Side-chain swaps in a minibinder against the FeS assembly SUF system protein

The target is the FeS assembly SUF system protein, with the sequence: MEEDAPSSIPPEELERLREDLVAALKTVFDPEIPVDIYELGLIYKIDVDDDRNIEIDMTLTAPGCPVAGDMPGWVENAVSSVPGVGQVKVNLTFDPPWDMSRMSDEARLALNMF

The starting minibinder has the sequence: SMIRILFAYLAYFQANLEKFESEEELRRAIDEALEEVIAELRREGLSERQERAVRYFFRLMKDAFVYLRFR

The predicted pose of the binder on its target:
């Protein structure tokens, strides 16, 4: 007999969890452009379900870079270290393609990129 | 290379994050590491553009690690 309704995370707890996830993502740096992947705009989605399972959609600055292919694993590890996180799924996508307009203004200015 | 140096410091602070007992101690350690890196790179001919990038890298790292350690 199916007896449980899906639980909801309290709004304050969800907000704190999202802040912790963003901070964890900011510890992951791109090996080609030495900026964290959140400031680079490589994170397309951060989804948190009612069981605190995390789904990340992300991309890479260059699809063909062999070292960059390890980055989804680095993201999984960083996100998994956040207290209260359940299962972590990282999806790599190239749609839409990444470009420099996704970088924060601060990142572009600091690297002198237009 | 400059990027290998930056990632060596990133790995160091990631691995040693738990040993810092206050926000001030961690911030100071990262600031001191930054100035050591800048001084060393200047001996090799650090451009203004490169220096801004190094300082930005360290600021991003500092803010993230301070938050995660002391949140």
């Amino acid at each position: 007999m199916e007896e449980d309704a899906p639980s909801s995370i309290p709004p304050e707890e969800l907000e704190r969890l999202r802040e912790d996830l963003v901070a964890a993502l900011k510890t992951v740096f791109d090996p080609e452009i030495p900026v964290d992947i959140y400031e680079l705009g490589l994170i397309y989605k951060i989804d948190v379900d009612d069981d605190r399972n995390i789904e990340i959609d992300m991309t890479l600055t260059a699809p063909g870079c062999p070292v960059a292919g390890d980055m989804p694993g680095w993201v999984e590890n960083a996100v998994s270290s956040v207290p209260g996180v359940g299962q972590v799924k990282v999806n790599l996508t190239f749609d839409p393609p990444w470009d420099m307009s996704r970088m924060s203004d601060e990142a572009r200015l600091a690297l002198n990129m237009f | 290379s400059m990027i290998r140096i930056l990632f060596a410091y990133l790995a160091y602070f990631q691995a040693n994050l738990e040993k810092f007992e206050s926000e001030e101690e961690l911030r100071r350690a990262i600031d001191e590491a930054l100035e050591e890196v800048i001084a060393e790179l200047r001996r090799e001919g650090l451009s203004e553009r490169q220096e801004r990038a190094v300082r930005y890298f360290f600021r991003l790292m500092k803010d993230a690690f301070v938050y995660l350690r002391f949140r």

All structures and binding effects described here are computed predictions, not laboratory measurements.

The first mutant, Phe65→Thr in the binder, is predicted to be strongly unfavorable for binding. In the starting design, Phe65 on helix 3 rests against the target's Thr27, but with threonine there the binder has no reliable placement. The small side chain probably cannot replace the ring's nonpolar surface. The starting design remains the parent, meaning the best design so far, from which each new mutant is made.

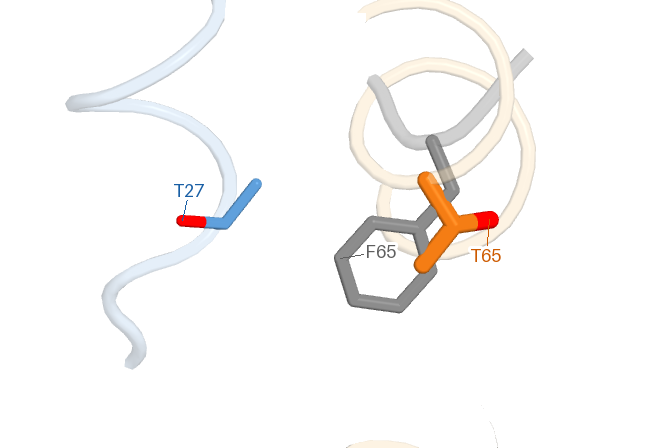
Phe65→Thr overlaid on the parent's pose near target Thr27, with the old side chain gray, the new one orange and target residues blue. Only one of the repeated predictions is pictured each time, with dashes for its possible hydrogen bonds; a bond that most other predictions lack is treated as absent in the text.

The predicted outcome for Arg71→Glu, compared with the parent, is a large loss. Arg71, at the binder's tail, touches the target's Pro83 and forms a salt bridge with its Asp20, although it also lies near the like charge of target Arg16. The mutant yields no convincing complex, which suggests that turning attraction to Asp20 into repulsion outweighs any relief near Arg16.

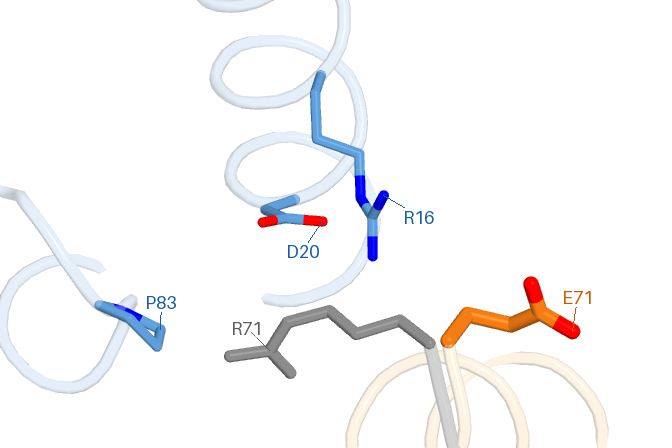
Arg71→Glu overlaid on the parent's pose, with target Arg16, Asp20 and Pro83.

Versus the parent, the Phe57→Ile mutant is expected to be much the weaker binder. Phe57 on helix 3 lies against Phe29 and Pro34 in a target loop, and after the swap the docking becomes uncertain. Isoleucine is hydrophobic too, so the reach and flat face of the ring seem to matter.

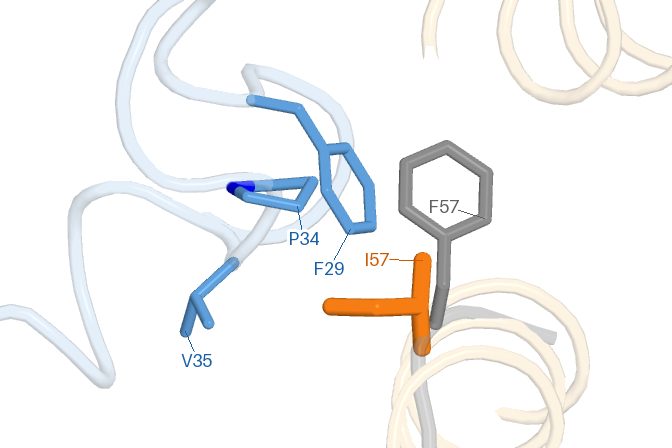
Phe57→Ile overlaid on the parent's pose, with target Phe29, Pro34 and Val35.

The binder is changed by Phe7→Ser, and what follows for predicted binding is severe impairment. From helix 1, Phe7 meets the target's Phe29 and Pro31. Serine keeps no lasting contact, and the binder's Ile3 also parts from target Pro34. A small hydroxyl-bearing side chain is probably too short and too polar for this patch.

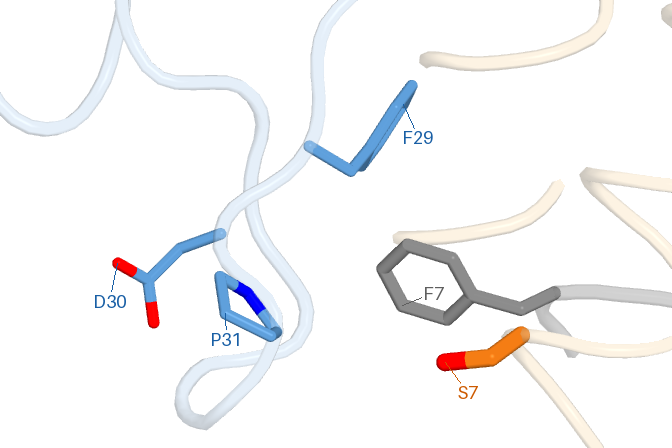
Phe7→Ser, with target Phe29, Asp30 and Pro31.

For Phe7→Met, the computed verdict is that the swap stabilizes binding. Methionine keeps the contacts with target Phe29 and Pro31. Elsewhere, the binder's Leu6 now reaches target Pro34, and its Arg52 lies against target Ala110 and hydrogen-bonds to that residue's backbone. A flexible nonpolar chain may cover the patch while letting the helices settle more closely. This mutant becomes the parent.

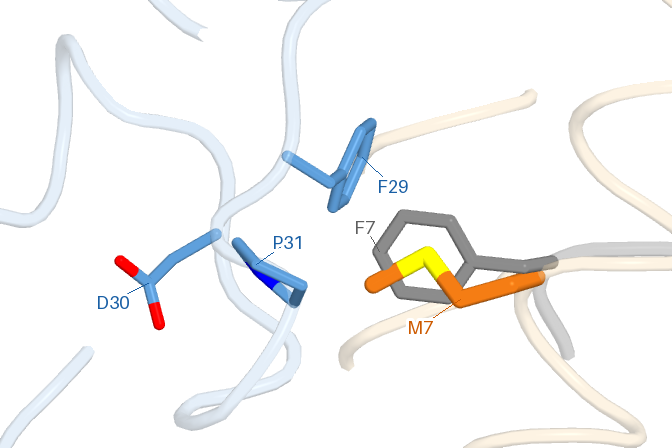
Phe7→Met, with target Phe29, Asp30 and Pro31.

Met7→Tyr has an unfavorable predicted effect on binding. Tyrosine still touches the target's Phe29 and Pro31 and adds a hydrogen bond to the backbone of its Asp30, but the binder's Ile3 and Leu6 both lose target Pro34. The rigid ring may hold helix 1 away from the loop, at a cost that the new bond does not repay.

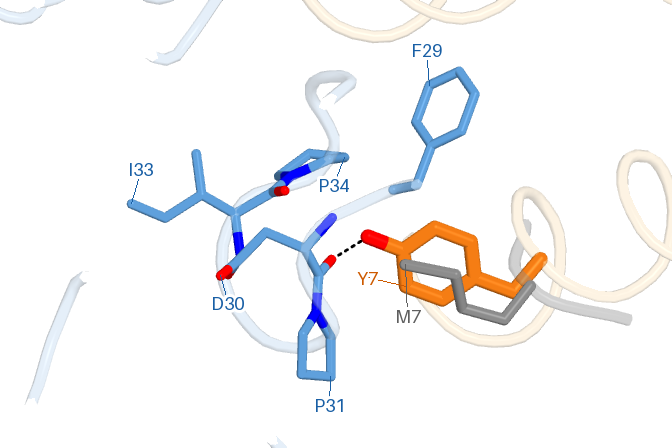
Met7→Tyr, with target Phe29, Asp30, Pro31, Ile33 and Pro34.

With the parent as the point of comparison, the modelled outcome for Arg71→Asp is a loss. The salt bridge to target Asp20 gives way to a hydrogen bond from the binder's backbone to target Arg16, and the binder's Met7 slips off target Pro31. As with glutamate, an acid near Asp20 appears to be a poor substitute for a positive charge.

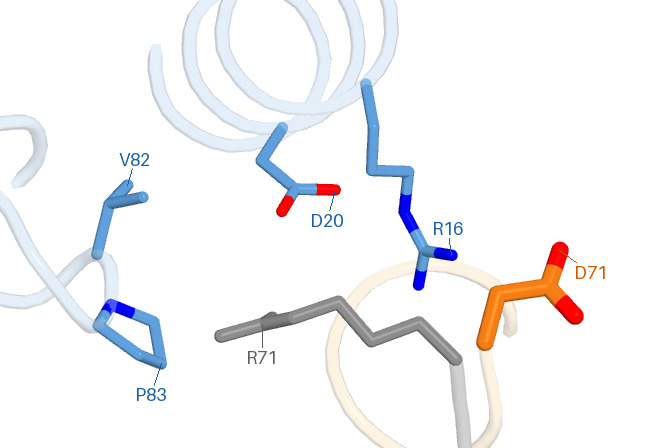
Arg71→Asp, with target Arg16, Asp20, Val82 and Pro83.

Beside the parent, the Tyr56→Ser mutant is predicted to bind far more weakly. Tyr56 on helix 3 fits between the target's loop residue Val35 and its helical residues Glu106, Ala107 and Ala110, and hydrogen-bonds to its Glu39. With serine, no dependable binding arrangement emerges. Serine has a hydroxyl but presumably lacks both the length to deliver it and the bulk to fill the site.

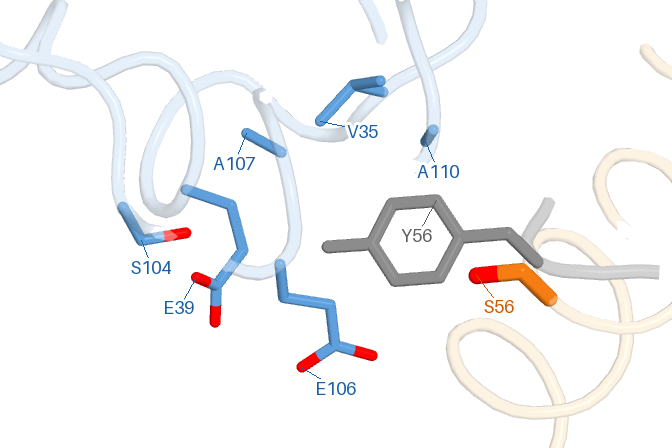
Tyr56→Ser, with target Val35, Glu39, Glu106, Ala107 and Ala110.

The swap Phe57→Leu is made, and modelled binding is greatly impaired. The parent's ring contacts target Phe29 and Pro34, whereas the mutant cannot be placed with confidence. Leucine branches farther from the backbone than isoleucine does yet fares similarly, which points to the missing ring as the shared problem.

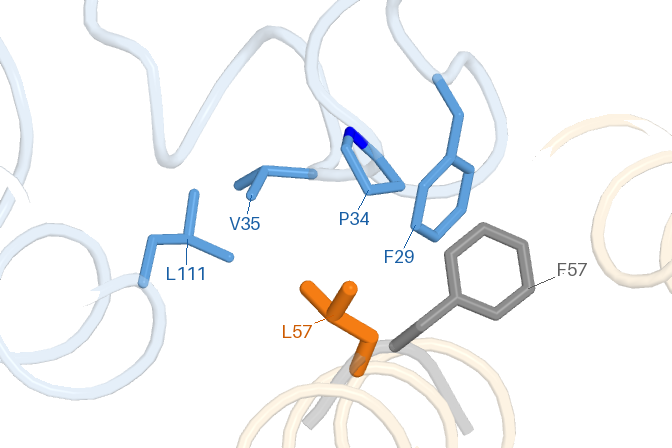
Phe57→Leu overlaid on the parent's pose, with target Phe29, Pro34, Val35 and Leu111.

The next mutant carries Tyr56→Asn, and the predicted verdict is strong destabilization of binding. Its position on the target is left unresolved. An amide can form hydrogen bonds, but it is probably too short and polar to span target Val35 and Ala110 while reaching Glu39, as tyrosine does.

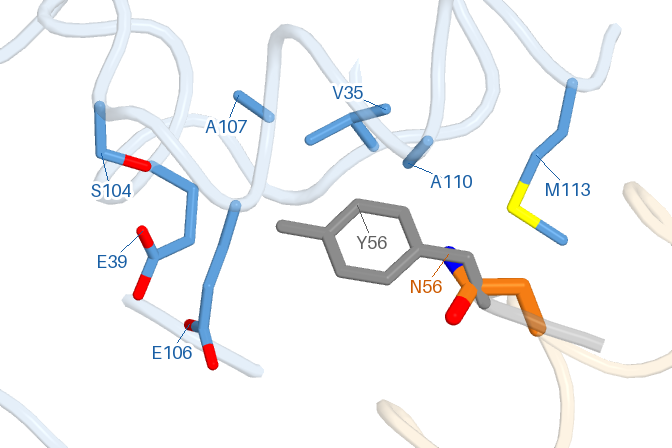
Tyr56→Asn, with target Val35, Glu39, Glu106, Ala107, Ala110 and Met113.

The computed effect of Arg59→Glu is unfavorable for binding. Arg59 on helix 3 forms a salt bridge with the target's Glu106, while glutamate finds no steady partner. The binder's Arg52 also loses its packing and hydrogen bond at target Ala110. Repulsion between the two acids plausibly loosens the hold on this target helix.

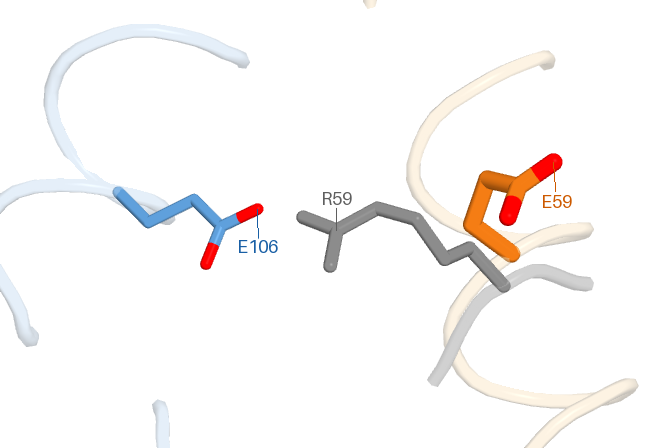
Arg59→Glu, with target Glu106.

The predicted outcome for Phe57→Ile, this time made in the parent carrying Met7, is a large loss. Without the ring against target Phe29 and Pro34, the complex is again ill defined. The improvement on helix 1 apparently cannot compensate for this change on helix 3.

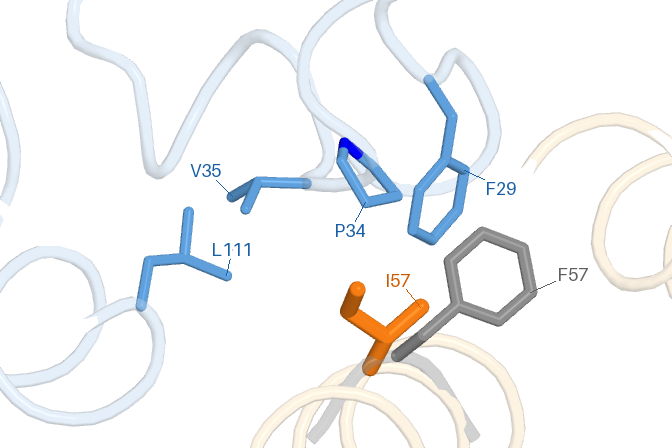
Phe57→Ile overlaid on the parent's pose, with target Phe29, Pro34, Val35 and Leu111.

Versus the parent, the Tyr56→Met mutant is expected to be a far weaker binder. It has no trustworthy fit to the target. Methionine offers nonpolar bulk for target Val35, Ala107 and Ala110, but has neither a flat ring nor a hydrogen-bond donor for Glu39. Hydrophobicity alone seems insufficient here.

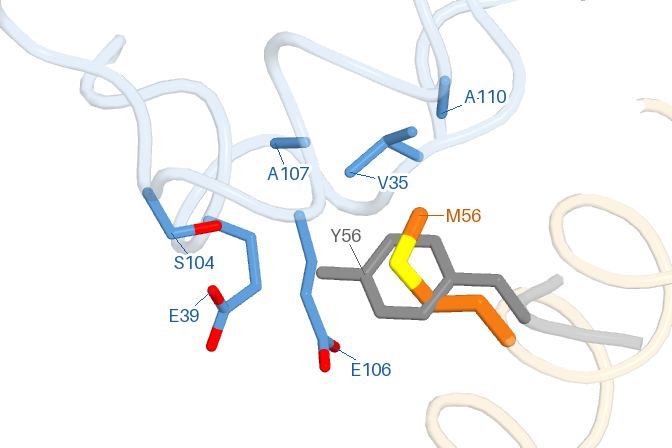
Tyr56→Met, with target Val35, Glu39, Glu106, Ala107 and Ala110.

The binder is changed by Leu60→Asn, and a large impairment of predicted binding follows. Leu60 on helix 3 nestles against the target's Phe29 and Val35, whereas asparagine only grazes its Asp36. The binder's Leu6 and Met7 also lose target Pro34 and Pro31, respectively. A polar amide in this greasy spot probably disturbs the packing of both helices against the loop.

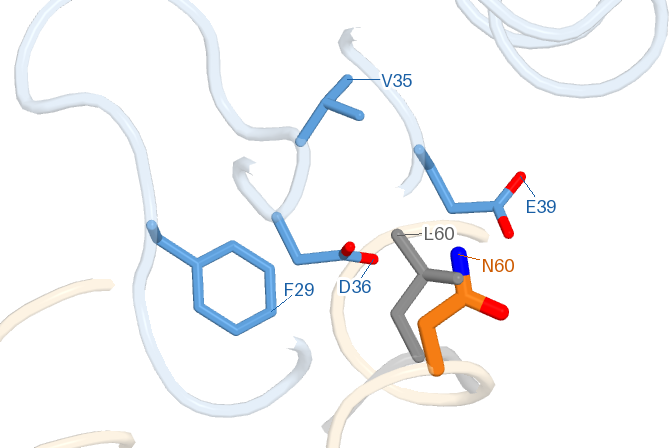
Leu60→Asn, with target Phe29, Val35, Asp36 and Glu39.

For Ile3→Arg, the modelled verdict is stabilization of binding. Ile3 on helix 1 sits against target Pro34, while arginine merely brushes that residue and the neighboring Glu32. More changes elsewhere: the binder's Met2 and Leu6 gain target Phe114, and its Arg49 gains target Met113, while its Met7 leaves target Phe29 and its Arg52 leaves target Ala110. A positive charge may suit the acidic loop, but arginine's own contacts explain little, and the benefit may come from the shifted packing. This mutant, carrying Arg3 and Met7, becomes the parent.

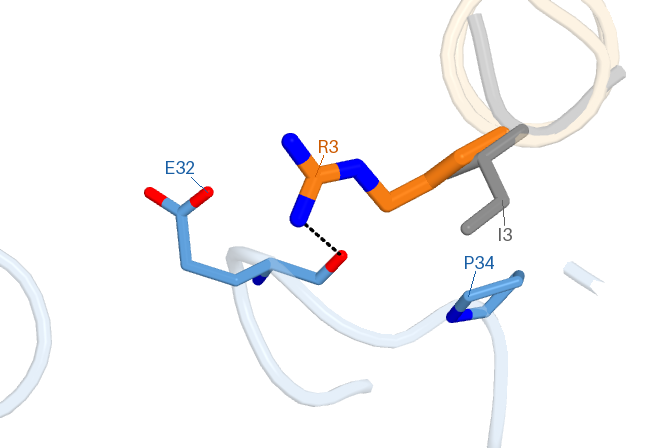
Ile3→Arg, with the previous binder overlaid on the new pose, beside target Glu32 and Pro34.

Leu68→Asn is predicted to be highly unfavorable for binding. At this position near the end of helix 3, both side chains touch the target's Thr27, so the contacts do not explain the result. One possibility is the cost of stripping water from an amide without giving it a hydrogen-bond partner.

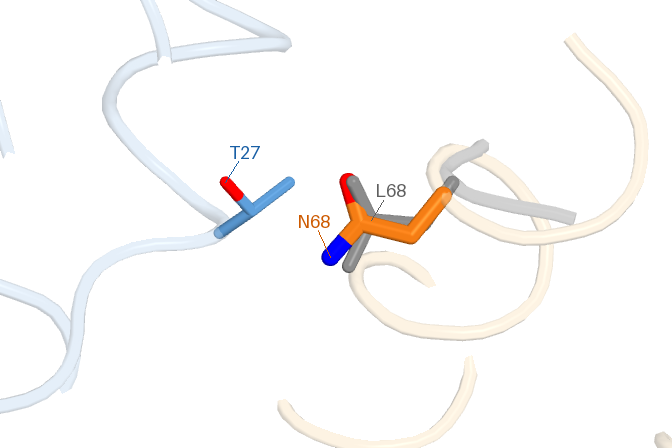
Leu68→Asn, with target Thr27.

Compared with the parent, the computed outcome for Tyr56→Thr is a large loss. In this parent, Tyr56 keeps its packing and its bond to target Glu39, and also hydrogen-bonds to the backbone of target Ala107. Threonine leaves the binding mode in doubt. Like the other replacements here, it probably cannot combine broad packing with a distant hydrogen bond.

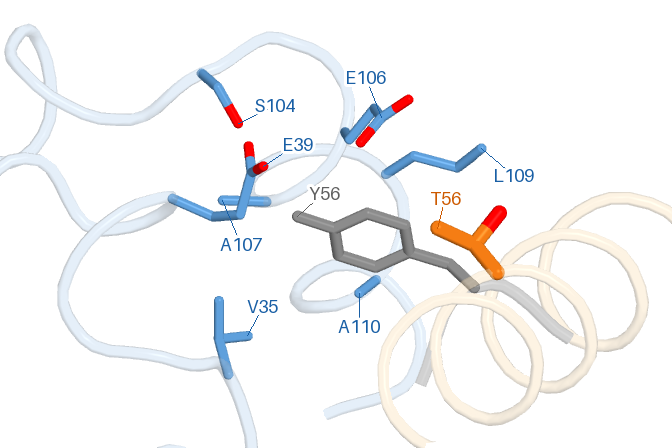
Tyr56→Thr, with target Val35, Glu39, Glu106, Ala107 and Ala110.

Against the parent, the Phe57→Asp mutant is predicted to be much the weaker binder. Phe57 now touches the target's Phe114 as well as its Phe29 and Pro34, and no credible complex forms with aspartate. The swap removes the ring and would put a charge among nonpolar side chains, both likely to be costly.

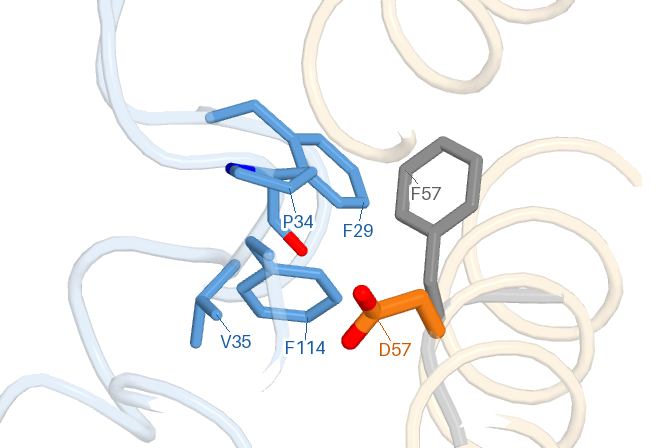
Phe57→Asp overlaid on the parent's pose, with target Phe29, Pro34, Val35 and Phe114.

The swap Gln50→Asp is made, and predicted binding is severely impaired. Gln50 on helix 3 lies along the target's Met113, while aspartate holds no persistent contact. The binder's Arg49 moves from target Met113 to Asn112, and its Met2 and Leu6 lose target Phe114. The shorter, charged side chain seems to undo the packing around the end of the target chain.

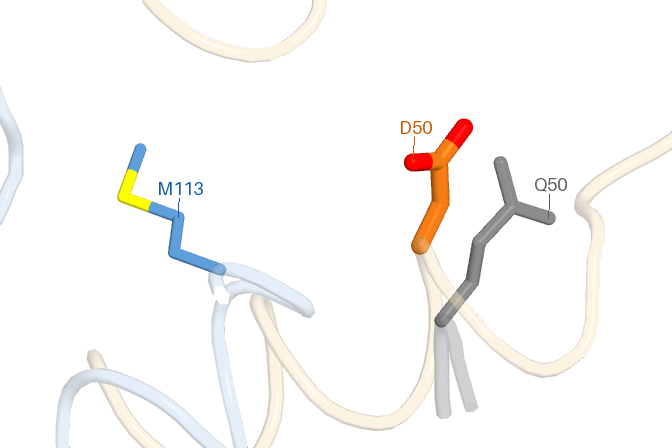
Gln50→Asp, with target Met113.

The best design overall carries Ile3→Arg + Phe7→Met. Its interface is modelled with confidence, and it is predicted to bind far better than the starting design. Its sequence is: SMRRILMAYLAYFQANLEKFESEEELRRAIDEALEEVIAELRREGLSERQERAVRYFFRLMKDAFVYLRFR

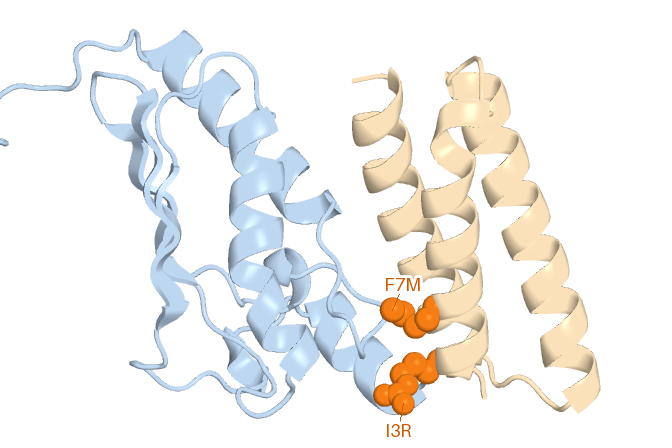
The whole final complex, with the target pale blue, the binder pale orange and the side chains changed by Ile3→Arg + Phe7→Met as orange spheres.

The predictions favor a binder whose helix 3 carries the core of the interface. They call for tyrosine at 56, to pack among target Val35, Ala107 and Ala110 and hydrogen-bond to Glu39; phenylalanine at 57, against target Phe29, Pro34 and Phe114; and nonpolar leucine at 60, against target Phe29 and Val35. Around this core they favor keeping the binder's Gln50 beside target Met113, Arg59 opposite target Glu106, and Leu68 on target Thr27. The binder's Phe65 and Arg71 are also preferred to the replacements tried, although in the final complex Phe65 has no steady target contact and Arg71 touches only target Pro83.

On helix 1, the predictions favor flexible, nonpolar methionine at 7 and arginine at 3, with which the binder's Met2 and Leu6 reach target Phe114. They argue against removing the rings at binder positions 56, 57 and 65, against small polar side chains at 7, 60 and 68, against tyrosine at 7, and against acids at 50, 57, 59 and 71, where the target presents nonpolar surface or acids of its own.